# Side-chain chemistry at a minibinder interface with a bacterial VOC family protein

A binder that covers a mixed protein surface has to bury nonpolar groups without stranding the charges and backbone carbonyls beside them. The site considered here, on a bacterial VOC family protein, posed this problem with aromatic and proline side chains set among several carboxylates. The binder was a helical protein of 94 residues. All structures and binding effects described below were computed, and none was measured.

Target sequence: MKLEHIAIYTTDLENLRAFYLHWFGGQCGARYNNSVTGFTSYFLRFDSGARLELMSRPDLVSHKDLGLAAGIAHIAFCVDNREDVDSFAEKLKAEAWPIVRGPRITGDGYYELEMDDPDGNRIEIIFSPFN

Starting binder sequence: MSRRRFRRLLREFERISEKYEFARKIYEFIEERFEEIDEDDEEYEEKLEKLGRGFQFNVFAVKGKFERLYGGDDSEEGREFIRRLEALREKLLQ

Here is the predicted structure of the unmutated complex.
């Protein structure tokens, strides 16, 4: 058994798709459209690992920013070395996208930075010296 | 885009973000990055282009955060704020 994908609902599908492709690359499949429900989605495939599904439908409500709330905390993208984390941080600075935290060494030994996507979903960019 | 156009759109964003602290902070963050680019830098146009890509993503994010902080409130003021953000973003993407 393997984790095949994670899905994100968004109120602005095309803009969130553009964000993920710009920052993380990958390959985007064709848009799925359900003409009855108005549901739309894309799958993004990266070098390896799980795919990311971006989804929208009519009448979505934005969830409230509740601070530390139970649920999905973040998703993480792995890079090959510390230098890739630092280079990613420089790109974020050059494009004025806020770095929430880091780059830093975590208590469990990863080198990482944290950012948010435009919907407020937390993203980690990590290097793991253990793999 | 040109330096002159970037500054004009940045001033438009300043006016849109005036009454909302979270939006003003994002404006200030972009404005600070804009002022840090040396006009005599050989890479000025490339750096400004990169900042412009970040600007439009930030405007998209301001809309999303407004909905998270004030969502479910269909006041005319809130709708106008969103409309102005969308119009600004369209200009940034041209």
């Amino acid at each position: 058994m393997k984790l095949e994908h994670i899905a994100i609902y968004t109120t602005d599908l095309e803009n969130l798709r553009a964000f993920y492709l710009h920052w993380f690359g990958g390959q985007c499949g064709a848009r799925y459209n359900n003409s009855v429900t108005g549901f739309t989605s894309y799958f993004l495939r990266f070098d390896s690992g799980a795919r990311l599904e971006l989804m929208s439908r009519p009448d979505l409500v934005s969830h409230k920013d509740l601070g530390l709330a139970a649920g999905i905390a973040h998703i993480a993208f792995c890079v090959d070395n510390r230098e890739d984390v630092d280079s990613f941080a420089e790109k974020l600075k050059a494009e004025a996208w806020p770095i929430v935290r880091g780059p830093r060494i975590t208590g469990d030994g990863y080198y990482e930075l944290e950012m948010d996507d435009p919907d407020g979903n937390r993203i980690e960019i990590i290097f793991s010296p253990f793999n | 885009m040109s330096r002159r156009r970037f500054r004009r759109l940045l001033r438009e964003f300043e006016r849109i973000s005036e009454k909302y602290e979270f939006a003003r902070k994002i404006y200030e963050f972009i404005e600070e990055r804009f002022e840090e680019i040396d006009e005599d830098d050989e890479e000025y146009e490339e750096k400004l282009e990169k900042l412009g890509r970040g600007f439009q993503f930030n405007v998209f994010a301001v809309k999303g955060k407004f909905e998270r902080l004030y969502g479910g409130d269909d006041s005319e003021e809130g709708r106008e704020f969103i409309r102005r953000l969308e119009a600004l973003r369209e200009k940034l993407l041209q």

In the starting model, binder helix 3 lay across the target helix bearing N15, A18, F19 and H22 and two target loops, A96–P98 and P118–D119. Binder helix 2 also met the A96–P98 loop, and helix 4 reached target N15. Each variant was compared with its parent, the best design at that point.

## The target-facing side of helix 3

When F60M was introduced, the predicted complex was about as tight as before. Binder F60 had rested against target D12, N15, L16 and P118, whereas methionine touched only N15. The hydrogen bond from binder R89 to target N15 also disappeared. Neither the ring's broad coverage nor that bond appeared essential, and the parent was kept.

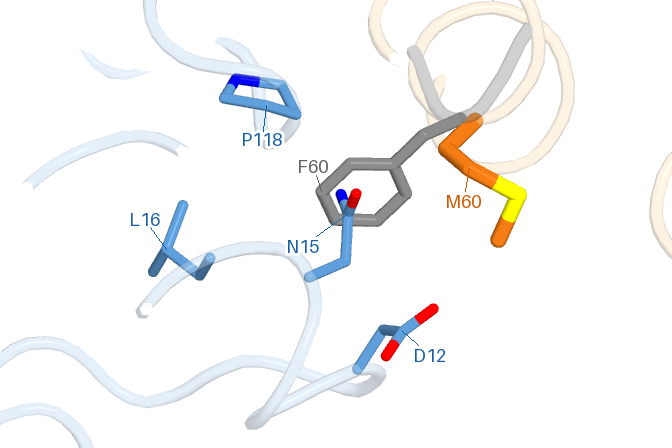
F60M near target D12, N15, L16 and P118, with the old side chain in gray, the new one in orange and target residues in blue. Throughout, dashed lines are the polar contacts of just the one model drawn; the text follows the consensus of the predictions, so the two can differ.

The G54D variant showed a large loss of predicted affinity. Binder G54, in helix 3, had only grazed target E95, and with aspartate the binder could not be placed reliably. Glycine probably let the helix approach the target closely, so a residue with almost no contacts could still matter by leaving room. Repulsion from target E95 may have added to the cost.

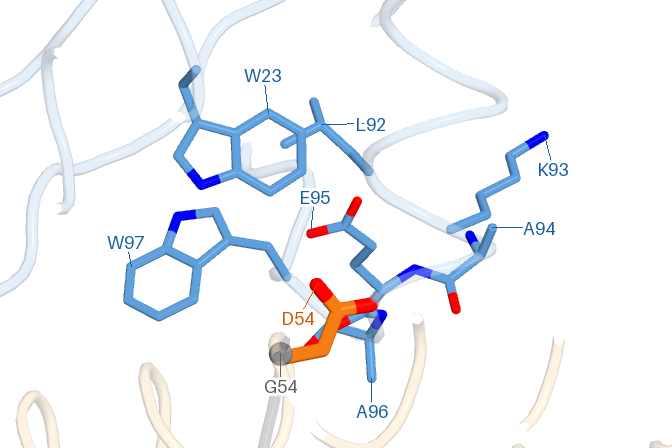
G54D laid onto the parent's pose, with target W23 and L92 through W97.

Predicted engagement of the target by the F57A/R89Y variant waned. Binder F57 had lain among target A18, F19, H22 and W97, and alanine retained only W97. In helix 4, Y89 made no lasting contact in place of the arginine's hydrogen bond to target N15. Binder R53 lost target H22 and its salt bridge to E95, and binder F60 lost target P118, although binder R33 and L69 gained contact with target K93 and D65, respectively. Removing a ring from an aromatic patch was a plausible cause, but the two mutations were not separated.

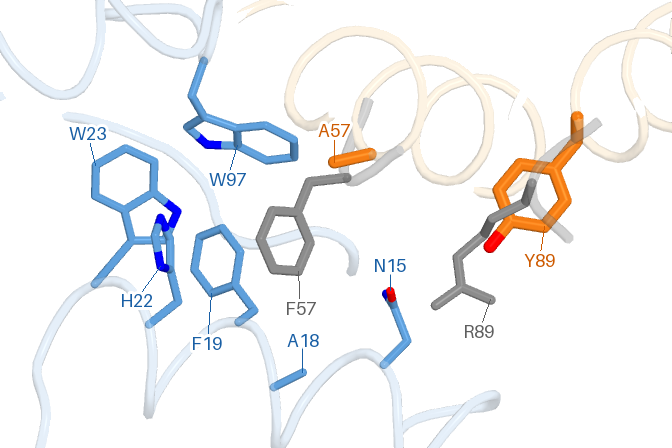
F57A and R89Y with target N15, A18, F19, H22, W23 and W97.

When G54S and A61L were introduced together, the modelled complex was much weaker and had no dependable binding geometry. Binder A61 had sat against target W97 and P118, two helical turns beyond G54. Both mutations enlarged small residues facing the target, so either could have held helix 3 away from the surface. The starting design remained the parent.

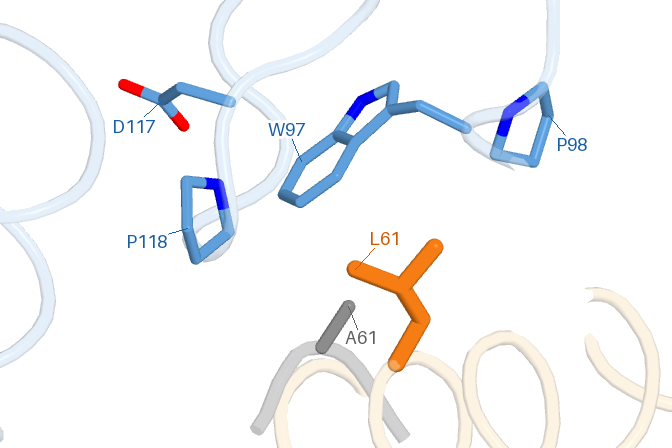
A61L with target W97, P98, D117 and P118.

## Around the target's E95–P98 segment

The F29L variant gained predicted affinity. Binder F29, in helix 2, had contacted target A96, W97 and P98, and leucine kept A96 and P98. Meanwhile, binder R33 formed a hydrogen bond to the backbone of target K93, and binder L51 reached target E95. The smaller nonpolar side chain may have let its neighbors settle against this segment. F29L was carried forward in the new parent.

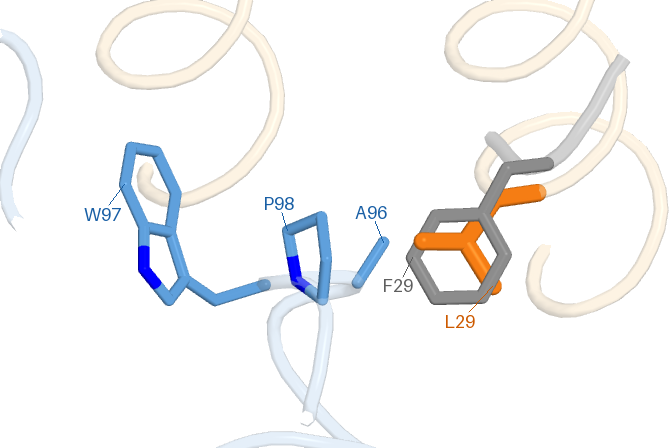
F29L with target A96, W97 and P98.

Computed engagement by the N58E variant fell sharply. Binder N58, in helix 3, had lain against target W97 while hydrogen bonding to the backbone of target A96. Glutamate kept the W97 contact but lost the bond, and a hydrogen bond from the backbone of binder G71 to target K64 was also lost. An asparagine amide can donate a hydrogen to a backbone carbonyl, which a charged glutamate cannot. The mutation probably left an unsatisfied charge beside the tryptophan.

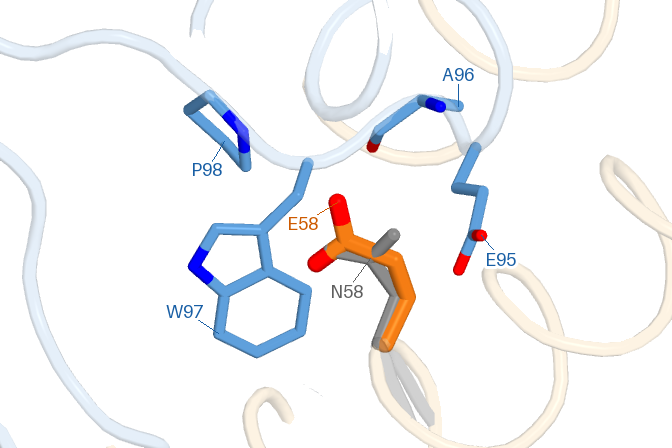
N58E with target E95, A96, W97 and P98.

With L51M, the predicted complex was essentially no different. Methionine at this helix 3 position covered target E95 and A96 just as leucine had, consistent with their similar size and nonpolar character. Binder R68 gained a main-chain hydrogen bond with target D65, while the bonds from binder R33 to target K93 and from binder G71 to target K64 were lost. The mutation was not retained.

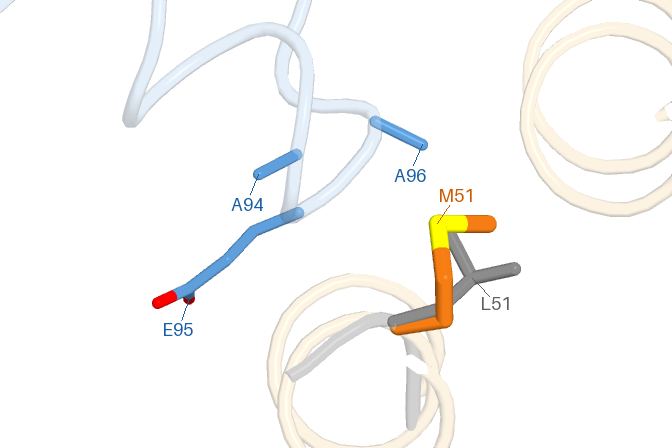
L51M with target A94, E95 and A96.

The K50R variant matched the parent in predicted affinity and was likewise set aside. At this helix 3 position, both lysine and arginine only brushed target A94 and E95. Exchanging one long, positive side chain for another at the margin of the interface evidently changed little.

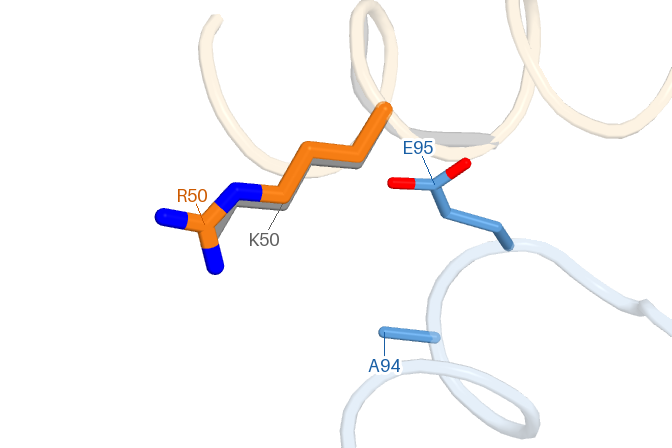
K50R with target A94 and E95.

Modelled engagement by the G54F variant dropped steeply. In this parent, binder G54 lay just within reach of target E95 and W97, and phenylalanine left the binder without a reliable position. Because an uncharged ring was as damaging as aspartate, lack of space explained the position better than charge alone. The earlier serine-containing variant was consistent with this reading.

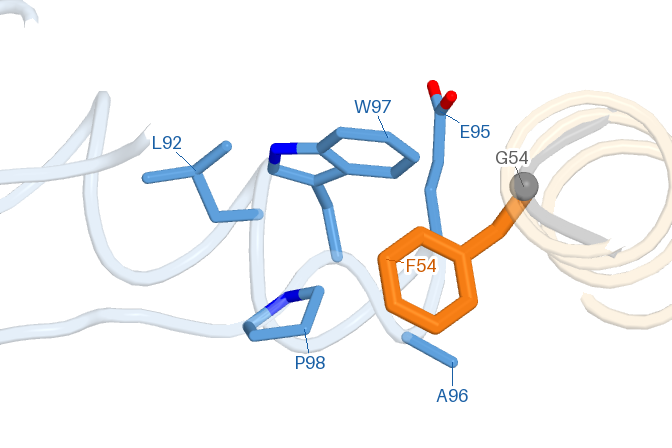
G54F laid onto the parent's pose, with target L92, E95, A96, W97 and P98.

## The target's D12–L16 and P118–D119 surfaces

When F60K and L69F were combined, the predicted complex was weaker. Binder K60 formed a salt bridge with target D12 and still touched N15, but gave up L16 and P118. Farther along helix 3, F69 rested against target D65, which leucine had only skimmed, and the bond from binder G71 to target K64 was lost. A new salt bridge thus did not ensure improvement, perhaps because exposed charges give up favorable hydration to pair. Neither mutation was tested alone.

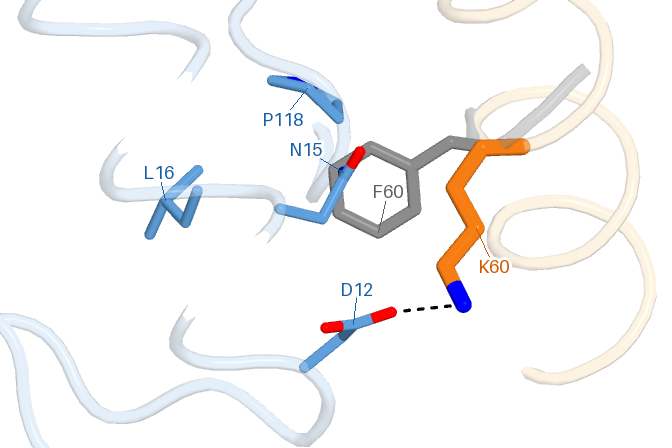
F60K with target D12, N15, L16 and P118.

The R33W/F60L variant suffered a large loss of predicted affinity. In helix 2, tryptophan contacted target K93 and A96 but lacked the arginine's hydrogen bond to the K93 backbone. Binder L60 touched only target N15, and the bond from binder G71 to target K64 was again absent. F60M had shown the same reduced footprint without penalty, and L51M had lost both bonds without penalty. The contacts therefore did not explain the result, although the bulk of tryptophan was one possibility.

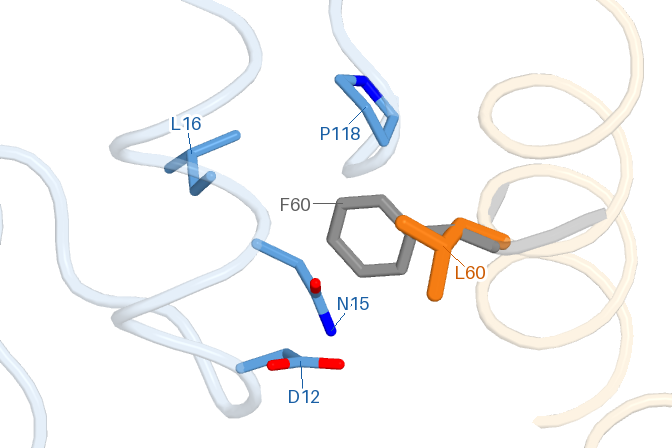
F60L with target D12, N15, L16 and P118.

Predicted engagement by the A61V variant declined markedly. Binder V61 touched target W97 and P118, as alanine had, and the only bond lost was that from binder G71 to target K64. The likely difficulty was shape: valine branches close to the backbone, needs more room than alanine and is less favorable in a helix. Together with the leucine-containing variant, this suggested that the space beside the two target rings suited little more than a methyl group.

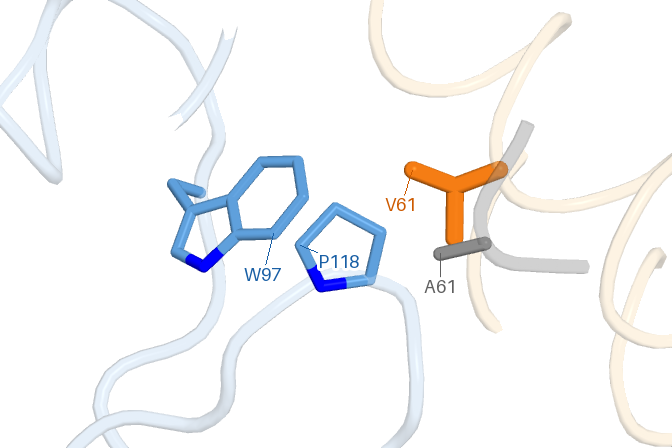
A61V with target W97 and P118.

When F60V and G64K were introduced together, the modelled complex was tighter. Binder V60 touched only target N15. One turn along helix 3, where glycine had made no persistent contact, binder K64 formed a salt bridge with target D119 and a hydrogen bond to target T11. Binder R53 gained a hydrogen bond to target H22, and binder R68 a main-chain bond with target D65, while the bond from binder G71 to target K64 was lost. The lysine suited this acidic edge and may also have stabilized the helix, but its contribution was not isolated from that of valine. Both mutations joined F29L in the new parent.

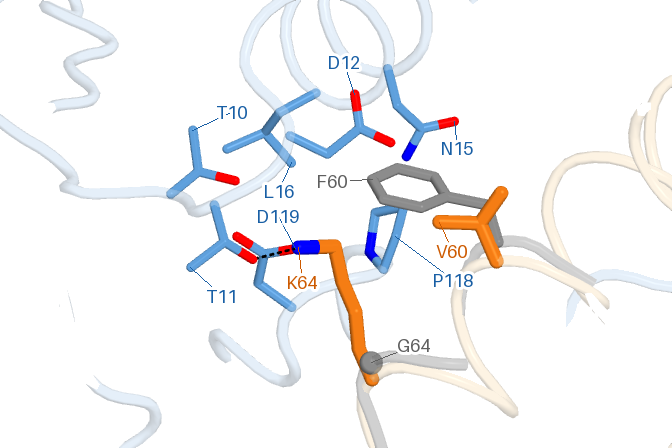
F60V and G64K with target T10, T11, D12, N15, L16, P118 and D119.

## The target's K93–P98 segment and N15

The L29E/N58A variant showed a large loss of predicted affinity. Binder E29 kept target A96 but lost P98, and binder A58 lost the hydrogen bond to the A96 backbone and scarcely reached target W97. At target H22, binder F57 gained a contact and binder R53 lost its hydrogen bond. The result agreed with N58E in pointing to the asparagine, although a charge beside the nonpolar loop could also have been responsible.

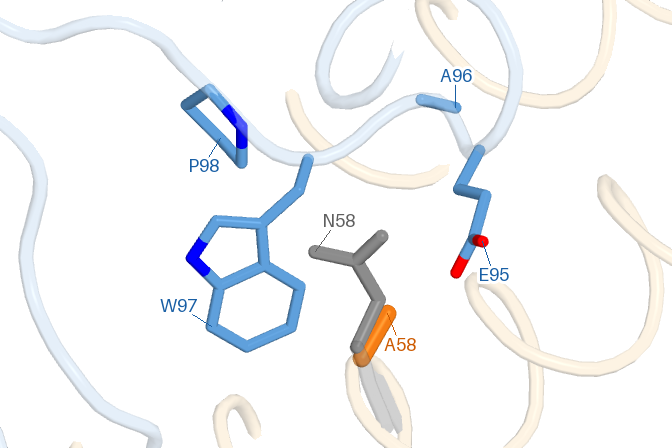
N58A with target E95, A96, W97 and P98.

Computed engagement by the Q56N variant persisted essentially unchanged. Binder Q56, in helix 3, had made only glancing contact with target N15, and the shorter asparagine made none consistently. That contact appeared to contribute little, and the parent was kept.

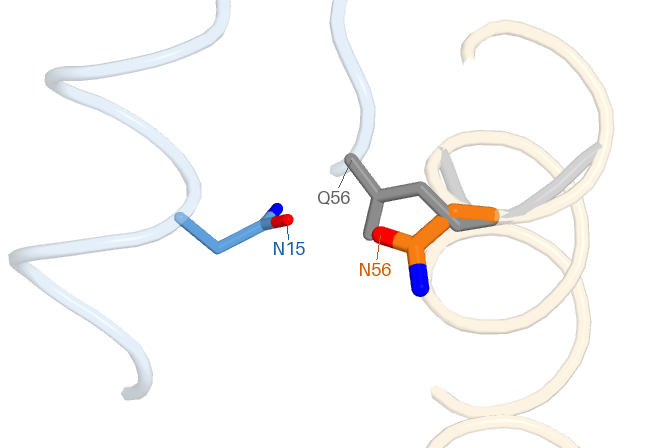
Q56N with target N15.

When R33E was introduced, the predicted complex was about as tight as the parent's. Binder E33 still lay against target K93 and A96, but exchanged the backbone hydrogen bond for a salt bridge with the K93 side chain. Binder E36 also paired with target K93, while binder K64 lost its bond to target T11. These changes may have offset one another, since the target lysine offered a backbone partner for arginine and a positive charge for glutamate. The mutation was not retained.

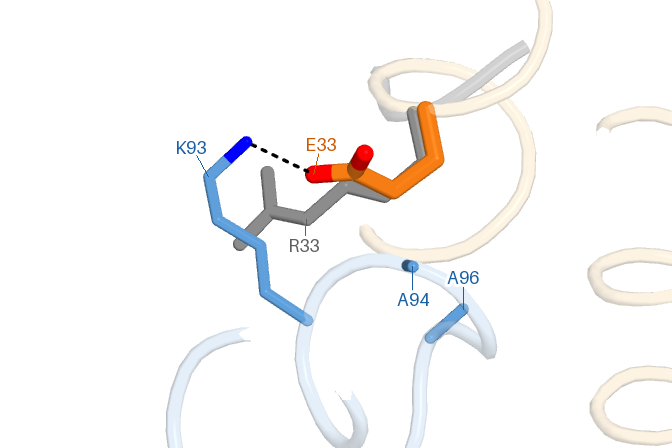
R33E with target K93, A94 and A96.

The L51S variant lost predicted affinity. Binder L51 had covered target E95 and A96, whereas serine only grazed target A94. Binder I30 also lost contact with target A96, and the hydrogen bonds from binder R53 to target H22 and binder K64 to target T11 disappeared. Given the tolerance for methionine, this position appeared to need a sizable nonpolar side chain.

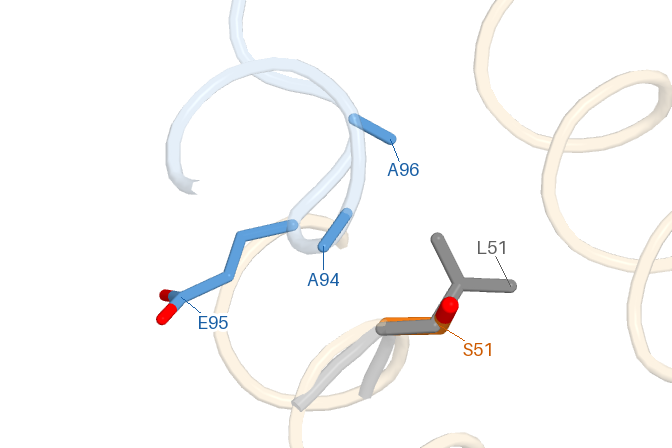
L51S with target A94, E95 and A96.

## The interface as a whole

The best design carried F29L, F60V and G64K. Its predicted binding was far better than that of the starting design, and its interface was modelled with confidence.

Final binder sequence: MSRRRFRRLLREFERISEKYEFARKIYELIEERFEEIDEDDEEYEEKLEKLGRGFQFNVVAVKKKFERLYGGDDSEEGREFIRRLEALREKLLQ

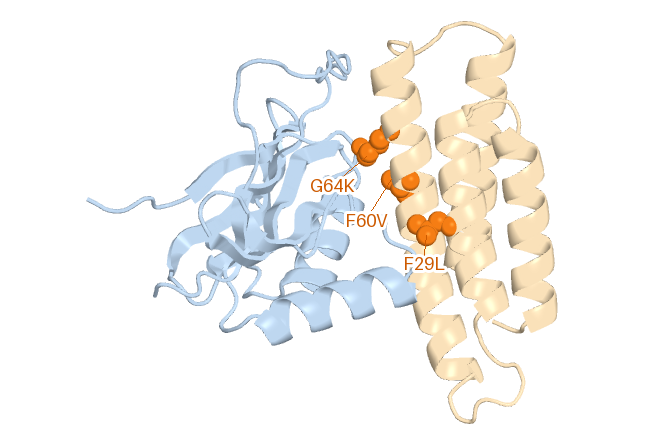
The whole final complex, with the target in pale blue, the binder in pale orange and the side chains that differ from the start as orange spheres.

The predictions favored a close fit of binder helix 3 around target W97. This meant glycine at binder position 54, alanine at 61 and an asparagine at 58 bonding to the target A96 backbone. They also supported keeping the ring of binder F57 against target A18, F19 and W97, although its replacement was tested only in combination. Beside target E95–P98, leucine was preferred to phenylalanine at binder position 29, and either leucine or methionine served at 51.

Around this center, the favored design paired binder R53 with target E95 and H22, binder K64 with target D119 and T11, binder R68 with the backbone of target D65 and D119, and binder R89 with target D12. Binder position 60 did not require a ring, and valine there was favored in combination with lysine at 64. Position 33 accepted arginine or glutamate, and positions 50 and 56 tolerated conservative changes. The clearest changes to avoid, according to the predictions, were enlarging binder residue 54 or 61, replacing the amide at 58, and putting a small polar residue at 51.